# Fitting a nanobody to a bacterial STAS domain

How does a binder grip a surface where greasy side chains, charges of both signs and a strand's backbone lie side by side? Each calls for different chemistry, and every polar group that gets buried needs a partner to replace the water it loses. This is the problem posed by our target, a bacterial STAS domain-containing protein.

Target sequence: MNIQLRSSAKGYRLSLAGEIGYAQVNELYQVAQQIAENPKPTTIEWENLHAIHYAGVQVLMALGKSLQNHNLPLRYKEPAPDLYAQLERYGLWQAMIES

Starting nanobody: QVQLVESGGGLVQAGGSLRLSCGASGTISDVPYMGWYRQASGKQRELVASIRIDRPGDYADSVKGRFTISRDNAKNTVYLQMNSLKPEDTAVYYCKAITSSKGYLVFYWGQGTQVTVSS

Here is the predicted structure of the unmutated complex.
């Protein structure tokens, strides 16, 4: 399973694993909508993610802005080195940290 | 837990200068990113300047040549030197930091400091 959302008293854990290609972006968007509708502190656990389509990165950035509007914390588990290198190469890491 | 505290805002006449500071409180080990954002009344928050560890600062076009971002890594403090201020620089200025701790990247925002530039 590429996308798993868990809820607890401490907030959400959103696990991203494998590959989030174009076909998975709609599922990610729907999960992000669930979080936005009932906002809580959110942790993105993507240490097992190998690739993500740029539209998926845009969904994550939009989720971050939504949480910021509610003054709620957002955390990312540090990405695996290969994912980080991809994001950095295509300017997506810079876009994420600036959003 | 980390708290960001901005200081140095205030009222200044056009052509004047201000220096903003933003310090992180609490125990943190690494701060790969710090930045300044501003939000004028009725407008969206926009990036003003940012700095990543071991990289030169990046600037919005509207402030290049007038503003300088710098950081003190030992103090986890970021500064914004604002020279040649114009009325359009009037906004609430927010500090942002991204910390790296225990294998997590955590995004923090300050509460903001008002800068008002009178003509």
């Amino acid at each position: 399973m590429n996308i798993q959302l868990r809820s607890s008293a401490k907030g959400y854990r959103l696990s991203l694993a494998g590959e989030i290609g174009y076909a998975q972006v709609n599922e990610l968007y729907q999960v992000a909508q669930q979080i936005a509708e009932n906002p809580k502190p959110t942790t993105i656990e993507w240490e097992n993610l190998h690739a993500i389509h740029y539209a998926g990165v845009q969904v994550l950035m939009a989720l971050g802005k939504s949480l910021q509007n509610h003054n709620l914390p957002l955390r990312y588990k540090e990405p695996a080195p290969d994912l980080y290198a991809q994001l950095e190469r295509y300017g997506l890491w810079q876009a994420m940290i600036e959003s | 837990q980390v708290q960001l505290v901005e200081s140095g805002g205030g009222l200044v006449q056009a052509g004047g200068s201000l220096r903003l500071s933003c310090g992180a409180s609490g125990t943190i080990s690494d701060v790969p990113y710090m930045g300044w954002y501003r939000q004028a009344s009725g407008k969206q928050r926009e990036l003003v300047a940012s700095i990543r560890i071991d990289r030169p600062g990046d600037y919005a076009d509207s402030v290049k040549g007038r503003f300088t971002i710098s950081r003190d890594n030992a103090k986890n403090t970021v500064y914004l030197q604002m020279n040649s201020l114009k009325p359009e620089d009037t906004a609430v200025y927010y500090c942002k930091a991204i910390t790296s701790s225990k294998g997590y990247l955590v995004f923090y925002w300050g509460q903001g400091t008002q800068v008002t530039v009178s003509s």

All structures and outcomes here come from a structural model, so they are plausible predictions that no measurement has checked. Numbering runs sequentially along each chain, with no antibody scheme. Replacements are always in the binder, and each candidate is compared with the parent, the best design up to that point.

## Candidate 1

Suppose we introduce D58N, K102R and G103L. D58 in CDR2 sits near the like-charged target E98. In CDR3, K102 has no lasting contact and G103 forms a backbone hydrogen bond with target E78. What happens to binding?

Predicted binding falls sharply, and the parent stays. The model cannot place this candidate reliably, so no contacts explain the fall.

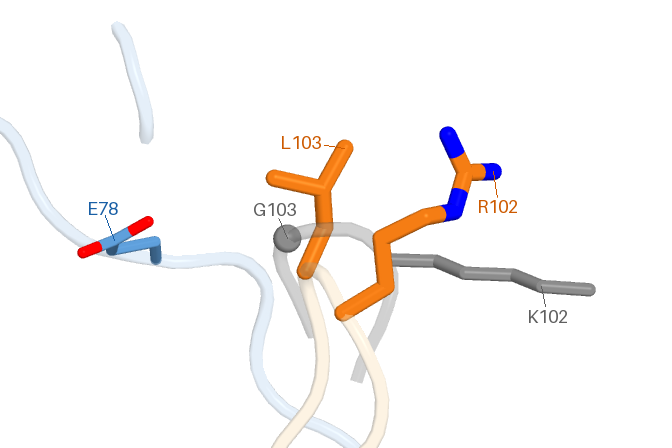
G103L and K102R near target E78, with old side chains in gray, new ones in orange and target residues in blue. Each close-up shows one of several predicted models, with close polar atoms joined by dashes; only those that persist from model to model count as bonds in the text.

## Candidate 2

In CDR3, Y104 lies against target T43, R75, Y76 and K77, and V106 against target R75. Would a variant with Y104D and V106E be preferred over the parent?

Yes, it is predicted to bind better and becomes the parent. D104 forms salt bridges with target R75 and K77 and a hydrogen bond to the backbone of target E78, while E106 stays against R75. Binder R52 loses its hold on target Y84, E88 and I97. The two acids probably suit this basic stretch, though we cannot divide the credit.

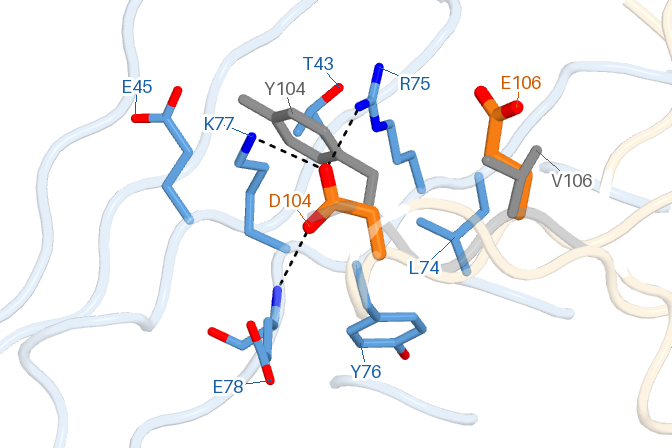
Y104D and V106E along target R75, Y76, K77 and E78.

## Candidate 3

Y33 in CDR1 and I98 in CDR3 both rest on target I97, while S100 in CDR3 now has no stable partner. How should Y33V, I98V and S100I together rank against the parent?

Above it, by prediction, so all three carry forward. V98 keeps the contact with target I97, which V33 and I100 only graze. Framework R45 gains hydrogen bonds to target Q68 and N71, and binder R52 pairs with target E98, as binder Y37 and L47 let go of it. The gain may reflect this wider resettling.

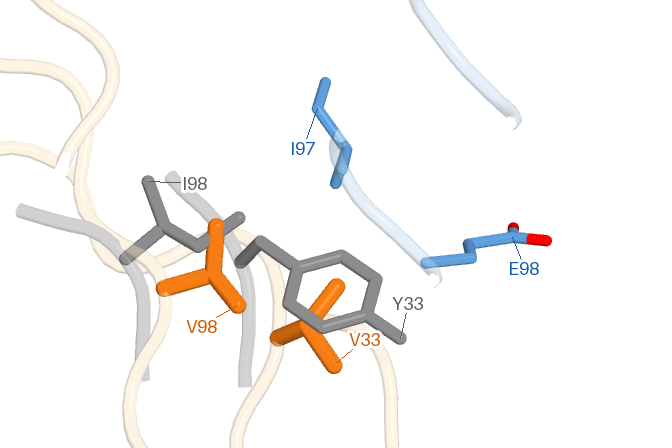
Y33V and I98V beside target I97 and E98.

## Candidate 4

V33 grazes target I97, R55 in CDR2 has no lasting contact, and G103 brushes target Y76 through P79. Should the combination V33K, R55G and G103L be avoided?

Not necessarily: it is predicted to be about neutral, and the parent stays. K33 forms a salt bridge with target E98, G55 remains unengaged, and L103 reaches target E78, Y84 and W93. Binder D104, however, loses its bridge to target K77, so gains and losses may cancel.

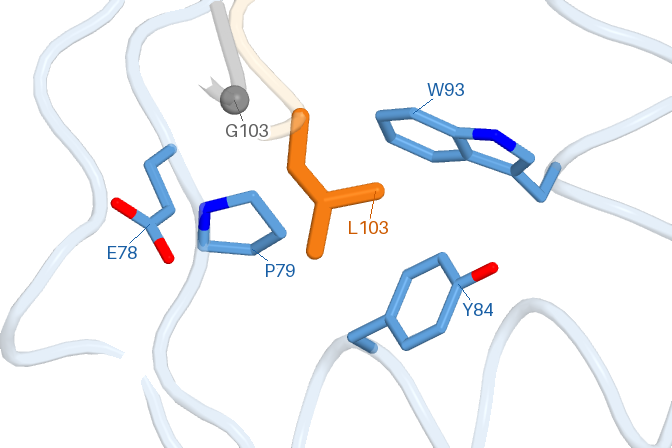
G103L among target E78, P79, Y84 and W93.

## Candidate 5

Now take D58N and F107H. D58 has no regular partner in this parent. F107 in CDR3 forms a backbone hydrogen bond with target L74 and nestles against target L74, Y76 and I97. How does binding respond?

It drops steeply in the model, and we keep the parent. H107 retains the backbone bond and adds a hydrogen bond to the backbone of target M96, but loses the nonpolar contacts, perhaps a poor trade. N58 touches nothing consistently, leaving its share unexplained.

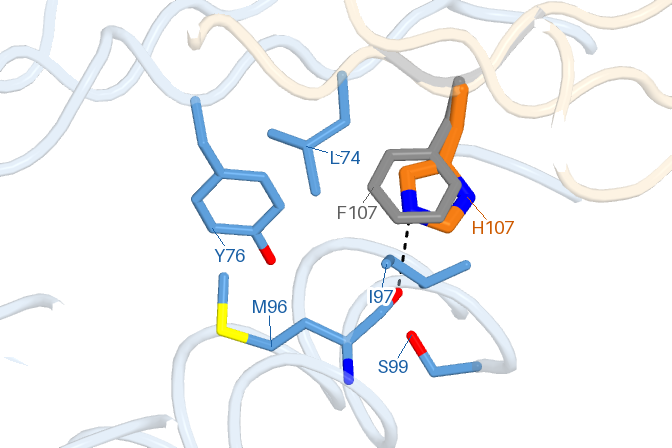
F107H beside target L74, Y76, M96 and I97.

## Candidate 6

K102 lightly touches target E78, and F107 sits against target L74, Y76 and I97. Would K102R with F107H be preferred?

No, the parent is expected to bind better. R102 only skims target E78, and H107 again exchanges nonpolar contact for a bond to target M96. The smaller, more polar ring is the likelier cause. The milder drop than in candidate 5 suggests that D58N hurts there or K102R helps here.

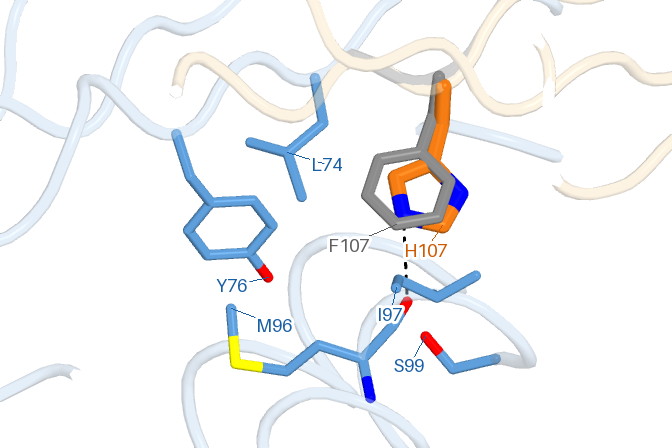
F107H with target L74, Y76, M96 and I97.

## Candidate 7

Add P56G to K102R and F107H. P56 in CDR2 has no steady partner, and the other two start from the same contacts as before. Where does this candidate rank?

Below the parent in predicted binding, so it is set aside. G56 finds no partner, R102 and H107 behave as in candidate 6, and binder D104 lies less closely against target R75. Freeing the CDR2 backbone with glycine seems to change little.

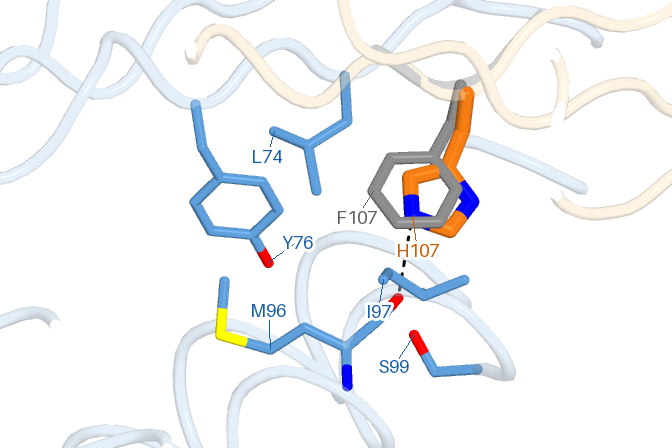
F107H near target L74, Y76, M96 and I97.

## Candidate 8

L105 in CDR3 forms a backbone hydrogen bond with target Y76, its side chain lying among target Y76, W93, M96 and I97. F107 covers neighboring target L74, Y76 and I97. Should L105F with F107M be avoided?

Yes, predicted binding drops heavily, and the parent stands. No trustworthy complex emerges. Both new residues are hydrophobic, so shape may matter here as well as greasiness.

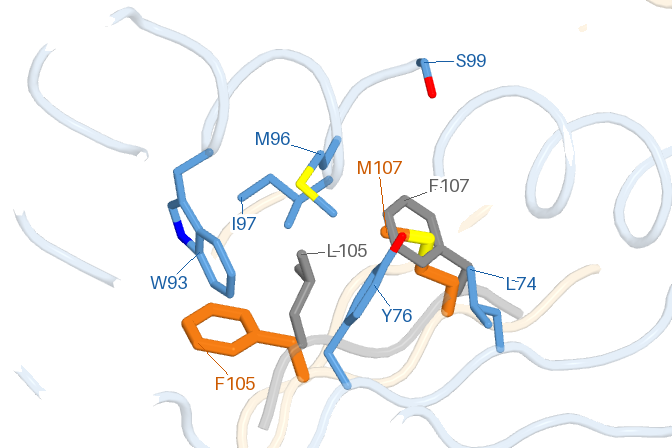
L105F and F107M beside target L74, Y76, W93, M96 and I97.

## Candidate 9

Consider P32G, R52W and L105R. P32 in CDR1 touches target I97, R52 in CDR2 pairs with target E98, and L105 occupies the patch around target W93. What becomes of binding?

It is computed to weaken greatly, leaving the parent in place. The binding geometry is uncertain. Forcing arginine's charge into a nonpolar patch is a plausible cost, though either companion could contribute.

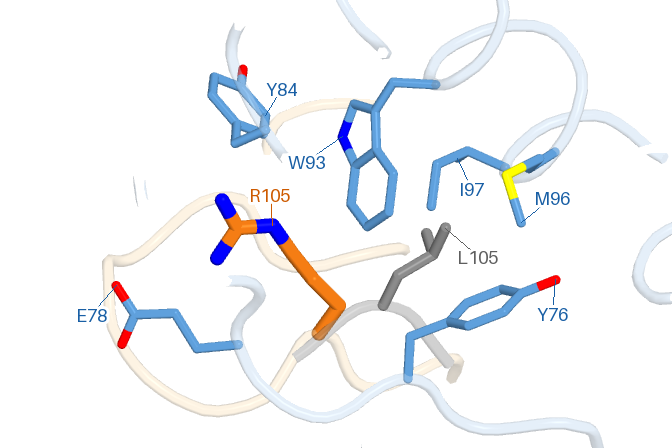
L105R near target Y76, W93, M96 and I97.

## Candidate 10

P32 rests on target I97, D104 bridges target R75 and K77, and F107 lies against target L74, Y76 and I97. Would P32R, D104R and F107K be preferred?

No, the prediction strongly favors the parent, and the candidate has no dependable placement. Presumably arginine at 104 faces repulsion, while the other new charges meet hydrophobic surface.

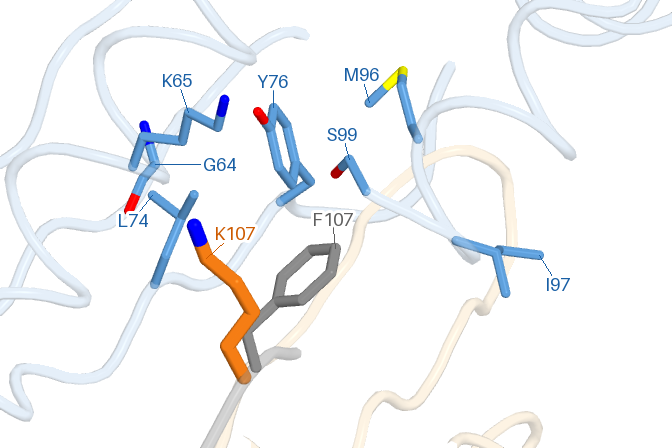
F107K, laid onto the parent's pose, near target L74, Y76, M96 and I97.

## Candidate 11

This time R52E joins K102R and F107H. R52 bridges target E98, K102 brushes target E78, and F107 contacts target L74, Y76 and I97. How should the trio rank?

About level with the parent in the model, so the parent stays. E52 now sits near the like-charged target E98, R102 still skims target E78, and H107 again bonds to target M96. The contacts do not explain why this fares better than candidate 6. Apparently the R52 bridge is dispensable, and histidine at 107 does not always bring a net loss.

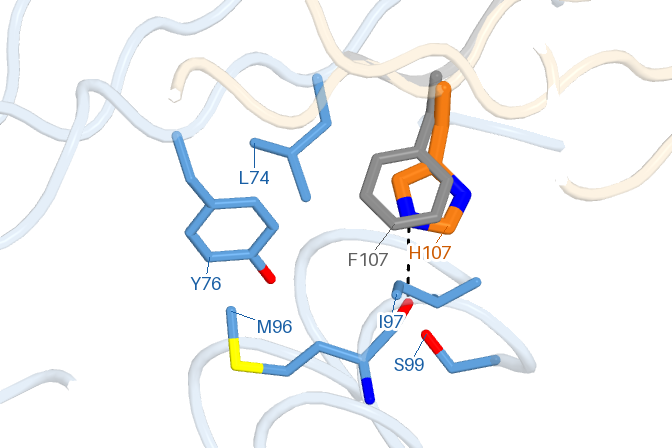
F107H next to target L74, Y76, M96 and I97.

## Candidate 12

R52 pairs with target E98, I100 grazes target I97, and L105 sits among target Y76, W93, M96 and I97. Should we avoid R52E, I100V and L105A together?

Yes, the predicted loss is large, with no reliable docking, and the parent remains. Since R52E is tolerated in candidate 11, suspicion falls on the shortened side chains, especially alanine, which would leave the patch largely uncovered.

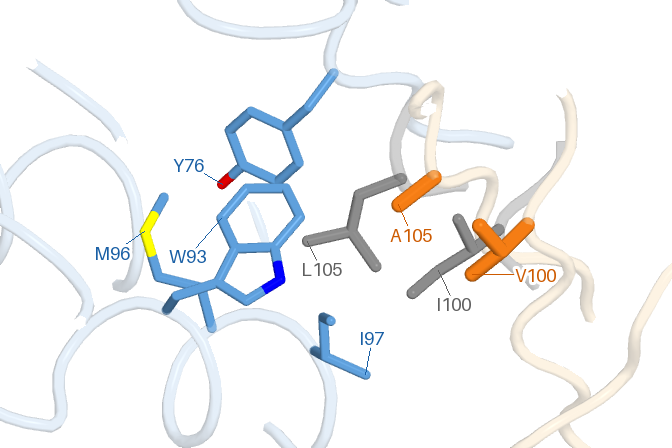
L105A and I100V near target Y76, W93, M96 and I97.

## Candidate 13

Suppose we make P32Y, K102R and G103L. P32 touches target I97, K102 skims target E78, and G103 brushes target Y76 through P79. What happens to binding?

Predicted binding increases, giving us a new parent. Y32 keeps contact with target I97, R102 still skims target E78, and L103 settles against target Y84 and W93. Binder I100 takes over from V98 against target I97, and D104 releases target K77. Extra hydrophobic burial probably helps, but G103L also appears in candidates 1 and 4, so its value seems to depend on context.

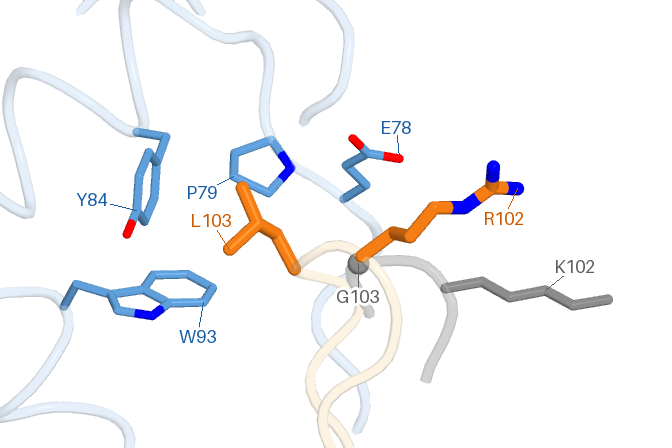
G103L and K102R with target E78, P79, Y84 and W93.

## Candidate 14

K96 in CDR3 bonds to the backbone of target S99, L103 lies on target Y84 and W93, and F107 on target L74, Y76 and I97. Would K96R, L103Y and F107H be preferred?

No, the parent is predicted to bind far better. R96 bonds to the backbone of target I97 instead, and Y103 extends its contacts to target E78 and P79. H107 touches target I97 and bonds to target M96, but loses side-chain contact with target L74 and Y76. Binder E106 loses the bridge it makes to target R75 in the parent. Those losses may outweigh tyrosine's wider reach.

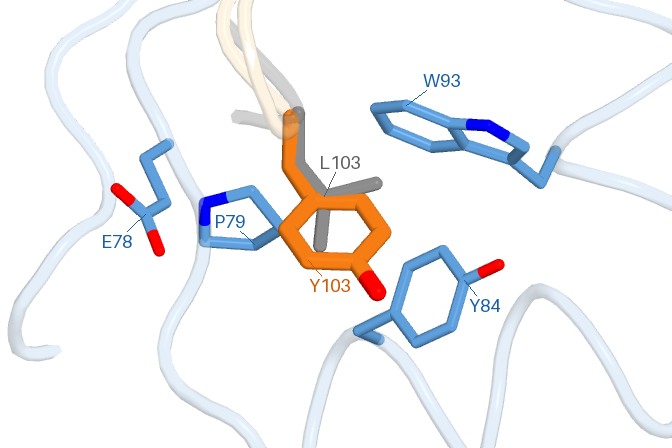
L103Y among target E78, P79, Y84 and W93.

## Candidate 15

L105 and F107 form backbone bonds with target Y76 and L74 respectively, and both touch target Y76 and I97. Where should L105W with F107W rank?

Far below the parent, by prediction, so neither is kept. The backbone bonds survive and W105 adds contact with target M96, but W107 leaves target Y76 and I97 and reaches target G64. The bridges from binder R52 to target E98 and binder E106 to target R75 disappear. Two bulky rings probably disturb the fit.

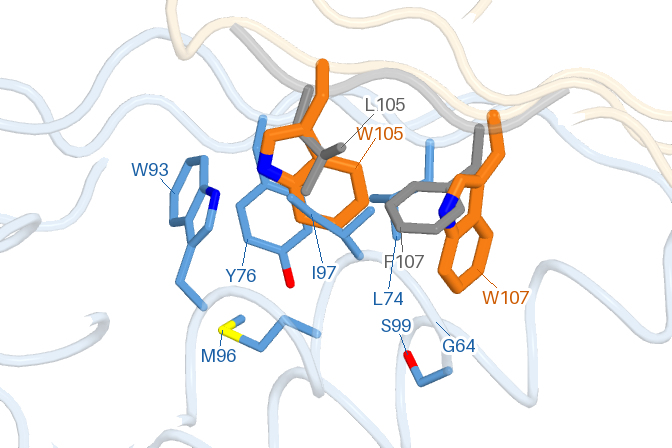
L105W and F107W among target G64, L74, Y76, W93, M96 and I97.

## Candidate 16

Y32 rests on target I97, L103 on target Y84 and W93, and D104 pairs with target R75. Should Y32F, L103N and D104E be avoided?

Yes, modelled binding falls a long way, and the parent holds. With no credible pose we can only infer a cause: polar asparagine may suit the aromatic patch poorly, though the two conservative replacements are not cleared.

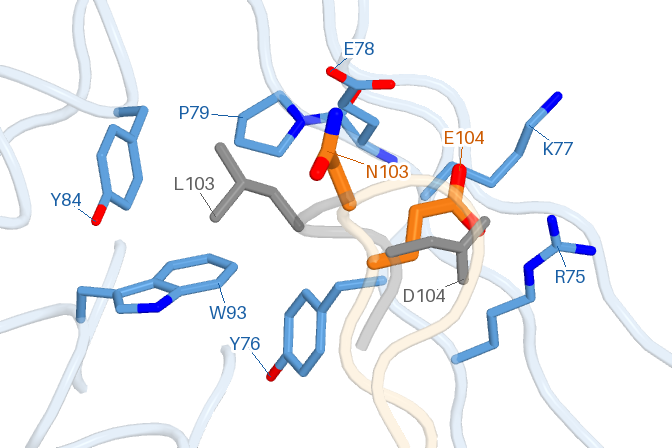
L103N and D104E, laid onto the parent's pose, near target R75, K77, Y84 and W93.

## Candidate 17

Take Y32D and L103I, where Y32 contacts target I97 and L103 contacts target Y84 and W93. How does binding change?

It is expected to decrease sharply, so the parent stays. The model settles on no convincing arrangement. Aspartate may bring charge against target I97, and isoleucine's branching near the backbone may alter the loop's fit.

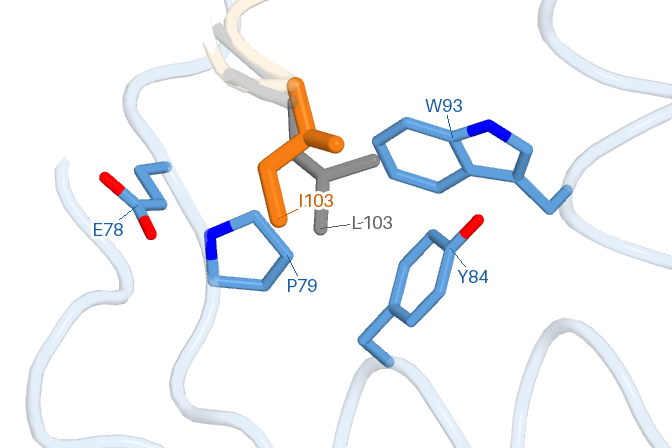
L103I beside target E78, P79, Y84 and W93.

## What this target wants

The best design is candidate 13, which carries P32Y, Y33V, I98V, S100I, K102R, G103L, Y104D and V106E. It is predicted to bind far better than the start, with a confidently modelled interface.

Final sequence: QVQLVESGGGLVQAGGSLRLSCGASGTISDVYVMGWYRQASGKQRELVASIRIDRPGDYADSVKGRFTISRDNAKNTVYLQMNSLKPEDTAVYYCKAVTISRLDLEFYWGQGTQVTVSS

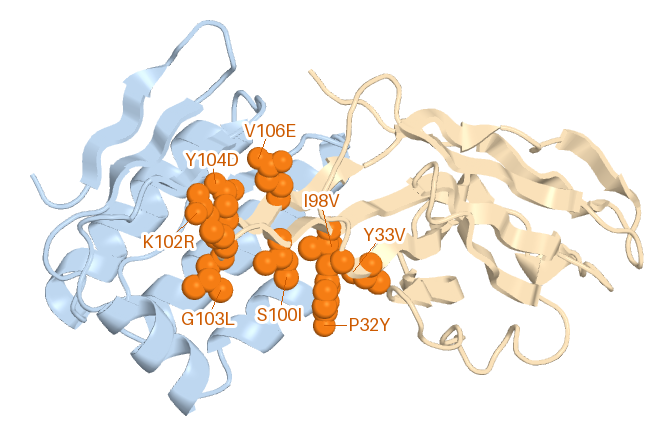
The final complex, with the target in pale blue, the binder in pale orange and side chains that differ from the start as orange spheres.

The predictions favor a CDR3 that pairs its backbone with target L74 and Y76 and alternates hydrophobic and acidic side chains. Leucine at 103 covers target Y84 and W93, leucine at 105 meets target Y76, W93 and I97, and phenylalanine at 107 lies against target L74, Y76 and I97. Between them, D104 and E106 answer target R75. Binder Y32 and I100 add cover for target I97, while framework R45, Y94 and W109 engage the area around target Q68 and N71.

The predictions disfavor candidates that resize L105 or F107, put charge against the hydrophobic patch, or reverse the charge at 104. Both candidates with D58N also fare badly, for no clear reason. Because replacements always come in groups, these preferences are inferences, but they suggest preserving the hydrophobic fit and its acidic neighbors before seeking extra hydrogen bonds or salt bridges.